Substitutions in a minibinder against an ABC transporter ATP-binding protein

The target is an ABC transporter ATP-binding protein from Enterobacterales: MTATPLLALNHIDFSANGRPILHDVSLTLQPGEFKVITGPSGCGKSTLLKIAASLLEPQRGEILLQGKPLGSYPPEAYRKQVSYSVQTPVLFGNTVRDNLLFPYQIRSDTPDMDRIRRGLMQFGLPLHTLDQRIEDLSGGERQRVALLRNIQYMPQVLLLDEITSALDEHNRTIVHQVISHLNQQQGVAIIWVTHSSDEITQCDNVITLPRLADSDDAEEDGTQPNGEQRHE

The starting design is a 75-residue minibinder: GEGEVKRLVERVRRAENVKENSKVVIKLLRAARDVKLIEWALDNAKEIRKQQENEALMLFVDALDDLLRKVKAAQ

Computed backbone of the complex, before any changes:
């Protein structure tokens, strides 16, 4: 009898606009595990993460968190536990503060200012960053603010969708240190989608998704239910 | 009221001040405790989320789900 994984995706099928993206994909994630997913552009990596995060519904298969079906959880409770971080984040409002307070404000919770301040320092952002306008941030700073926003309620599973792909080496190093801390010190289980050779070779636990034959058109990837196209 | 909630959700559909309008909708719905109106807002927010890749909408839907559950439990 094997231990119950923290997260399990079993026999996942997904098609968008009649085109198969994922076929019979299964994976498991143990508590505190760090797993890398890679594969050719358009092979469904982002789609798989969105399915795991309950942002897309698969046509077939099941998703279990701590051995219980996804459908047995209140939707918002599940998404607090399994968090998805996008490659190109969208900051909103006017300031960094607007972004870091929003997860609390929309839930009518008192903001955890200690977590916000510690997170800023850990992410290499001075405390006065709270008052900076989002239009004045660099791309690396925007990515770090979005990630910090995403962990204000600390998840058990963090799904990272090429979050360092547009970062220079300095910012990439900072993000790696933050993610390593979340995984090793706070026990957050990680699924990391990446094309970076350095990120892939630093991990023993790598899964390569194959490209499905009828999805070999250039620049095709998983799409949202409304058919909006994304290029990677 | 109900009319104001519907006007604000329509502004969210048009991607107008999503963060601020979402916060106001939640405040109005929490004060009203109208299960049917919350259900209406949740259904619309889910549809809008499918059409816009905006992380504020992800949080808005979660907040509406939580509010609906809490209001139903108190009824």

The target's site has a nonpolar patch formed by loop residue F92 and helical residues F102, P103 and I106. It also takes in L55, Y84 and V90, along with the charged K50, E76, R79 and R149. The binder meets it mainly with helix 2, helix 4 and the loop leading into helix 4.

Every structure and binding effect here is a computed prediction, and none is measured. Each variant is made from the working design, the best so far, and compared with it.

1. Problem: What does I26M, in binder helix 2, do? Solution: The modelled interaction gets much weaker. Binder I26 rests against target I106, whereas the methionine variant has no reliable pose. This contact may need a compact, branched side chain.

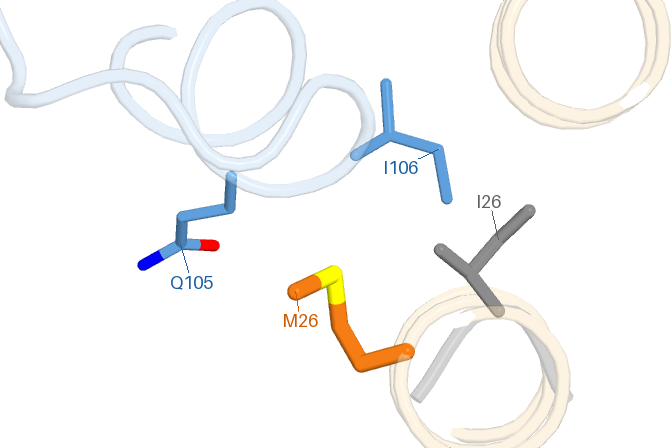
I26M is laid onto the earlier design's pose, with the old side chain gray, the new one orange and target Q105 and I106 blue. Only one of the repeated predictions is pictured each time, with dashes for its possible hydrogen bonds; a bond that most other predictions lack is treated as absent in the text.

2. Problem: How does D66E, in helix 4, fare? Solution: It is predicted to stabilize the complex greatly and joins the working design. Both side chains touch target E76, but glutamate no longer holds its negative charge close to that residue's own. The extra methylene probably eases the repulsion. Binder K19 also gains a contact with target G93.

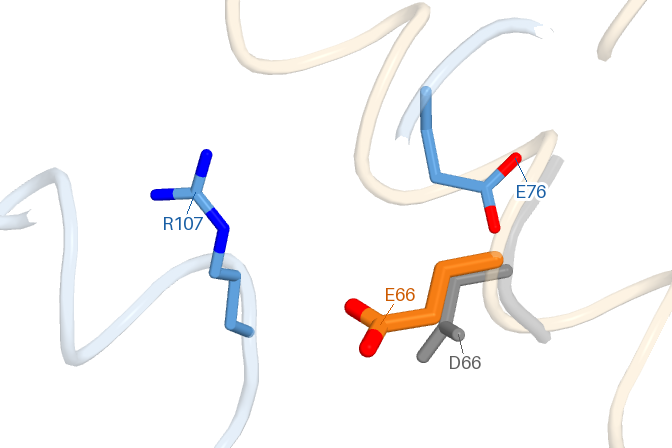
D66E is shown with target E76 and R107.

3. Problem: What follows from K23F in helix 2? Solution: The modelled interaction gets stronger, and the substitution is kept. Lysine lies against target F102 and Q105, hydrogen bonding to the latter, while phenylalanine covers Q105 and I106. Binder F60 now reaches target I106 too, although binder K19 and A56 lose target G93 and F102, respectively. Burying more nonpolar surface may outweigh the lost hydrogen bond.

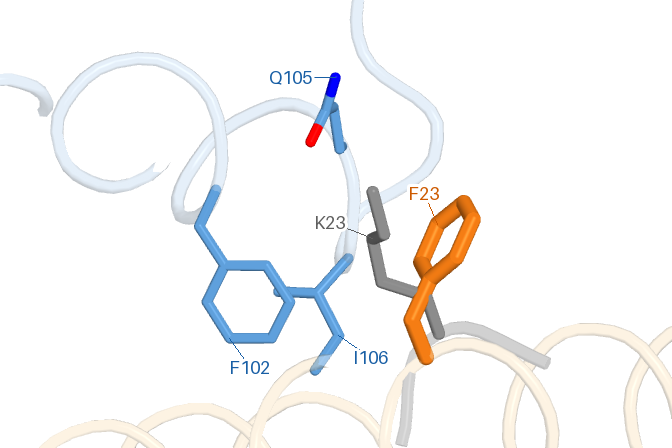
K23F appears beside target F102, Q105 and I106.

4. Problem: What is the effect of E55L in helix 4? Solution: A large destabilization of the complex is predicted. Binder E55 hydrogen bonds to the backbone of target V90 and forms a salt bridge with target R149. Leucine can do neither, a likely reason for the drop, and only grazes target Y84, R149 and N150. Binder R49 and F60 also lose contacts.

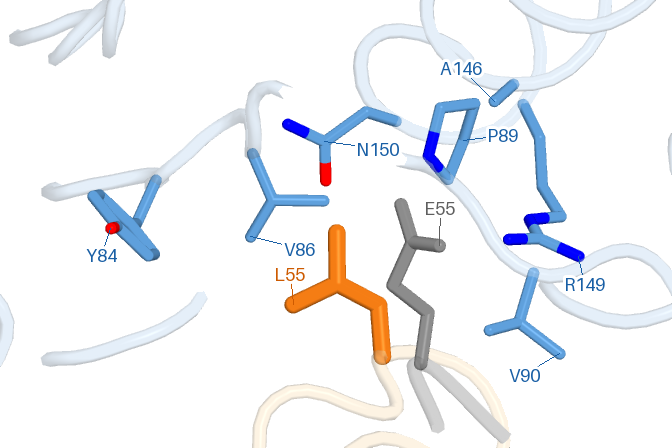
E55L is drawn among target Y84, V90, R149 and N150.

5. Problem: How does I26M behave with binder E66 and F23 in place? Solution: Again the modelled interaction gets much weaker. Isoleucine still meets target I106, and the methionine variant cannot be placed with confidence. The preference holds in both backgrounds.

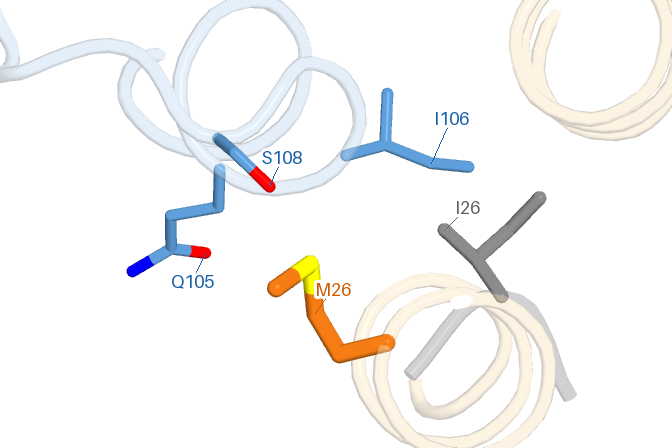
I26M is overlaid on the earlier pose near target Q105, I106 and S108.

6. Problem: What happens with D65T in helix 4? Solution: It is predicted to destabilize the complex severely, leaving no dependable pose. Binder D65 touches target P75 and E76 and forms a salt bridge with R79. Neutral threonine would relieve repulsion from E76, but the bridge seems to matter more.

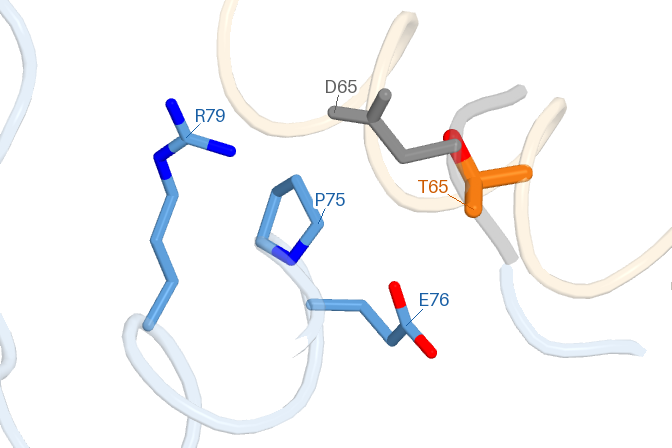
D65T is shown with target P75, E76 and R79.

7. Problem: What does I26E do in helix 2? Solution: The modelled interaction becomes far weaker, and the pose is uncertain. Glutamate replaces a nonpolar partner for target I106 with a charge, which is probably costly to shield from water.

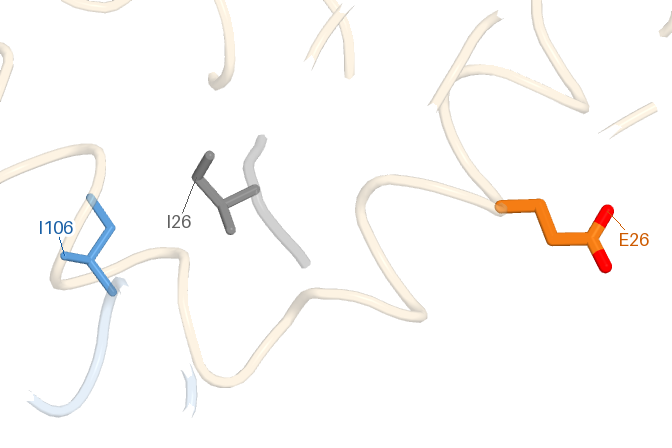
I26E is laid onto the earlier pose beside target I106.

8. Problem: How does M58P, in helix 4, fare? Solution: The predicted complex is much less stable. Methionine lies against target L55 and Y84, while proline makes no lasting contact, and binder F23 loses target I106. Proline lacks a backbone amide hydrogen and may distort the helix.

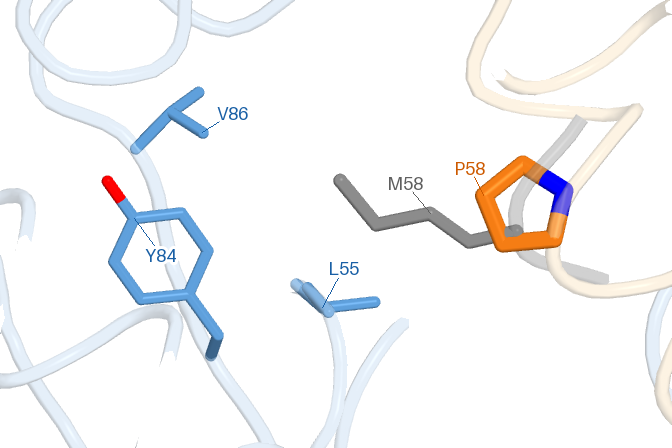
M58P appears with target L55, Y84 and V86.

9. Problem: What comes of pairing F23T in helix 2 with D65W in helix 4? Solution: The modelled interaction gets much weaker, with no trustworthy pose. The pair removes both the ring that covers target Q105 and I106 and the charge that bridges to target R79. Either loss, or tryptophan's bulk, could be responsible.

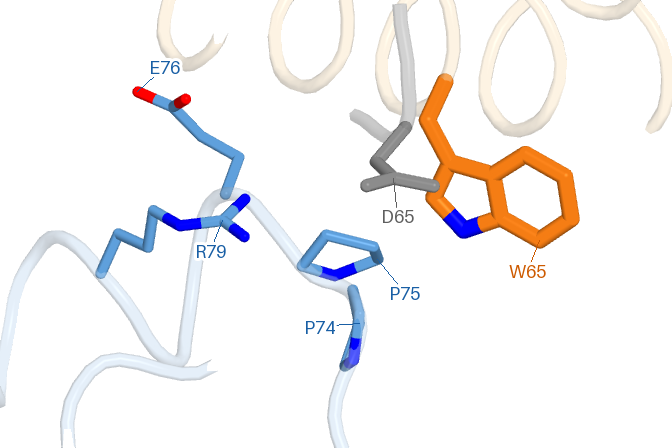
D65W is drawn with target P74, P75, E76 and R79.

10. Problem: What does F60M change in helix 4? Solution: It is predicted to destabilize the complex greatly. Phenylalanine touches target I106, but methionine finds no steady partner and the binder shifts. Binder V18, K19 and S22 gain contacts with target V90, G93 and F92, respectively, while K19 leaves target F92 and F102 and binder F23 leaves target Q105. The ring may help brace the binder's helices in their binding arrangement.

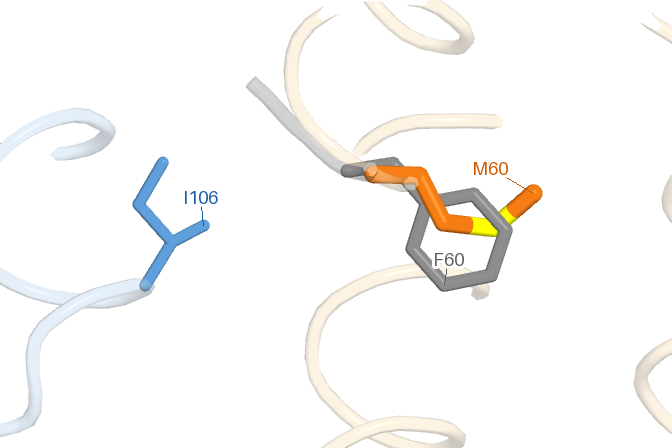
F60M is shown beside target I106.

11. Problem: How do F23V in helix 2 and R49D in helix 3 act together? Solution: The modelled interaction gets far weaker, and no reliable pose emerges. Binder F23 covers target Q105 and I106, while binder R49 touches target L55 near the like-charged R79. Aspartate might seem a better neighbor for R79, but both new side chains are shorter and may sacrifice packing. Their effects cannot be separated.

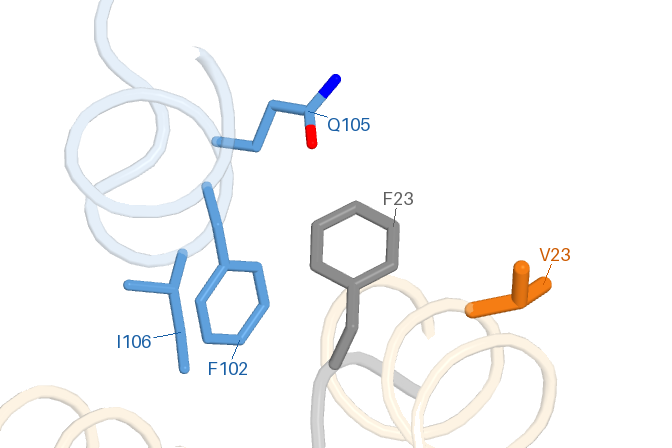
F23V is overlaid on the earlier pose with target F102, Q105 and I106.

12. Problem: What is the effect of L59Q in helix 4? Solution: The prediction is a strongly destabilized complex. Glutamine keeps leucine's contacts with target F102 and P103, but binder F23 and F60 both lose target I106. A polar amide probably suits this oily patch poorly, even when it reaches the same residues.

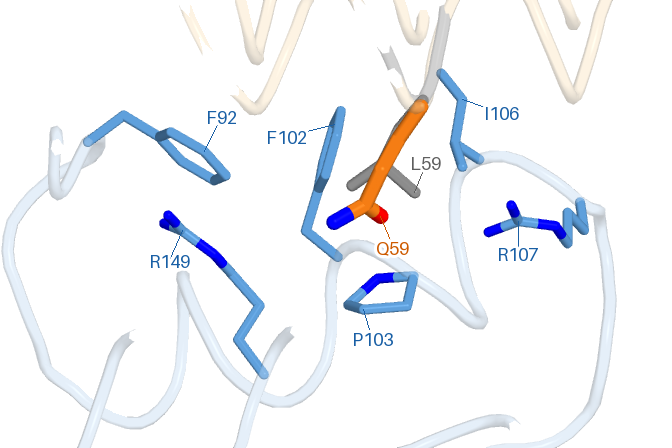
L59Q is drawn among target F92, F102, P103 and I106.

13. Problem: What does E53F do in the loop before helix 4? Solution: It makes the modelled interaction much weaker. Binder E53 forms a salt bridge with target K50, which phenylalanine cannot replace, and the variant's placement is uncertain. That charge pair may anchor the loop.

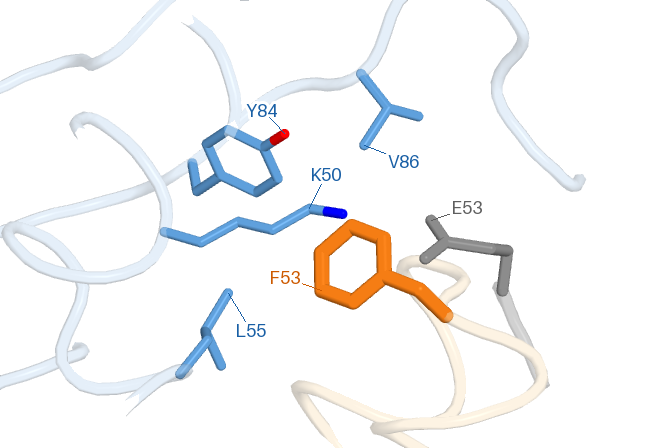
E53F appears with target K50, L55, Y84 and V86.

14. Problem: What happens when R30E in helix 2 accompanies N54S in the loop? Solution: Together they are predicted to destabilize the complex severely, with no convincing pose. Binder R30 hydrogen bonds to target S108 and the backbone of I106, and binder N54 touches target V90. Glutamate cannot donate those bonds and serine has less reach, so either may contribute.

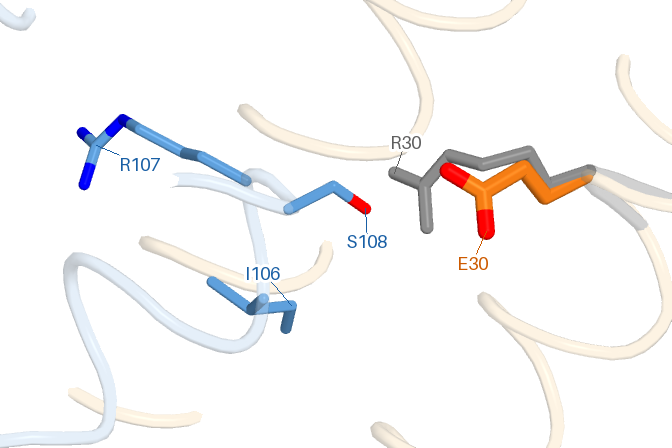
R30E is laid onto the earlier pose near target I106, R107 and S108.

15. Problem: How does K19R in helix 2 fare alongside R49M in helix 3? Solution: The modelled interaction gets weaker. Binder R19 keeps lysine's contacts with target F92, D98 and F102, adding G93 and a salt bridge to D98. Binder M49 escapes the like charge of target R79 but loses target L55. The contacts look favorable on balance and do not readily explain the result.

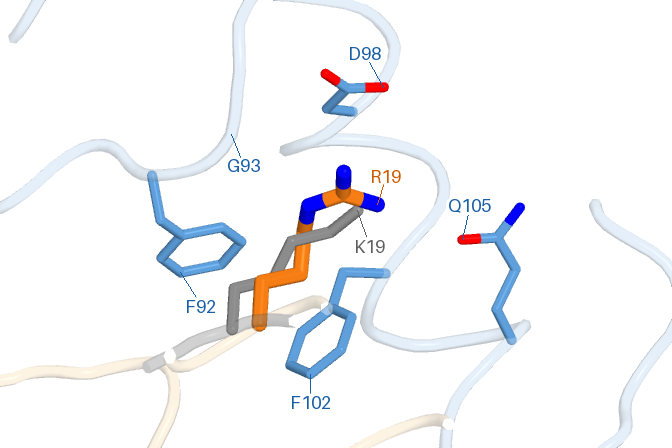
K19R is shown with target F92, G93, D98 and F102.

16. Problem: What do K19A and F23L, both in helix 2, do together? Solution: They are predicted to stabilize the complex, and both enter the working design. Alanine keeps target F92 and F102 but gives up D98, while leucine keeps target Q105 and I106 and adds F102. Binder A56 regains target F102 as binder F60 leaves target I106. Smaller nonpolar side chains may fit the patch more closely, though neither can be credited alone.

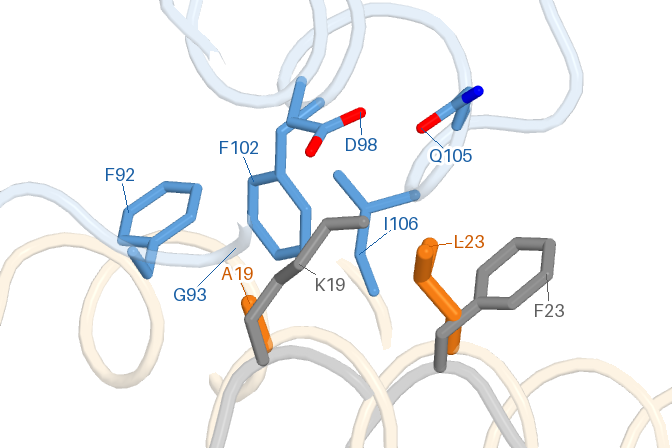
K19A and F23L appear with target F92, D98, F102, Q105 and I106.

17. Problem: What follows from L59S in helix 4? Solution: A weaker modelled interaction results. Leucine lies against target F102 and P103, whereas serine meets F102 and I106. Binder I26 and N54 lose their packing, although binder R49 gains a hydrogen bond to the backbone of target L55 and binder M58 reaches target R79. As with glutamine, a polar side chain probably covers the patch poorly.

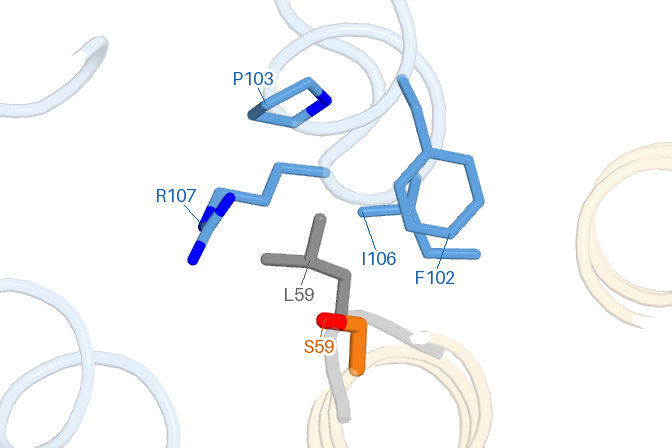
L59S is drawn with target F102, P103, I106 and R107.

18. Problem: What does M58N do in helix 4? Solution: The modelled interaction is essentially unchanged, and the working design keeps methionine. Asparagine only brushes target L55 and loses Y84, and binder R49 and N54 also lose packing. Methionine's contacts thus seem dispensable, suggesting that proline's penalty comes from the backbone.

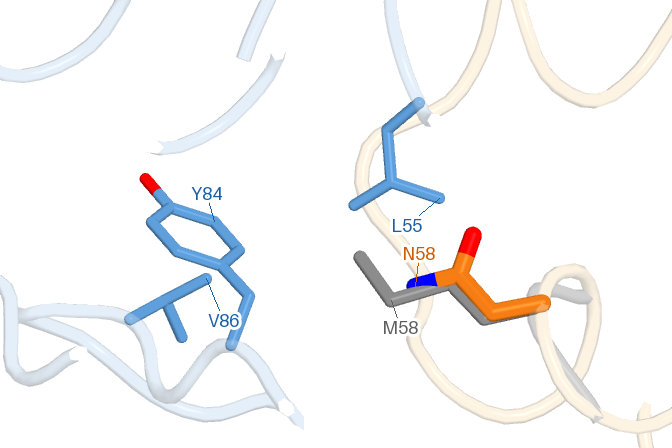
M58N is shown with target L55, Y84 and V86.

The best design carries K19A, K23L and D66E relative to the start, and has a confidently modelled interface with a much stronger predicted interaction: GEGEVKRLVERVRRAENVAENSLVVIKLLRAARDVKLIEWALDNAKEIRKQQENEALMLFVDALDELLRKVKAAQ

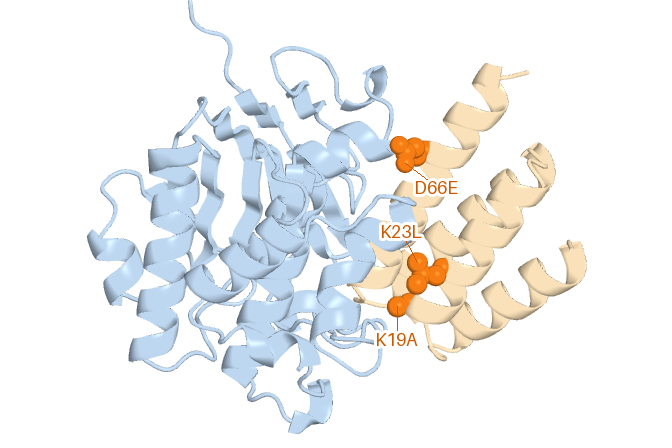
The final complex shows the target in pale blue and the binder in pale orange, with side chains that differ from the start as orange spheres.

The predictions favor a binder that covers target F92, F102, P103 and I106 with well-fitting nonpolar side chains: isoleucine at binder position 26, leucine at 59, and alanine at 19 paired with leucine at 23. Phenylalanine is preferred to methionine at 60, perhaps for structural support, while 58 accepts methionine or asparagine.

Around that patch, they favor keeping the salt bridges from binder E53, E55 and D65 to target K50, R149 and R79, respectively, and using glutamate rather than aspartate at 66, beside target E76. Binder R30 may matter as a hydrogen bond donor, though it is never changed alone, and the salt bridges of binder D62 and R69 are untested. The predictions disfavor methionine or glutamate at 26, polar residues at 59, proline at 58, and neutral replacements for the acids at 53, 55 and 65.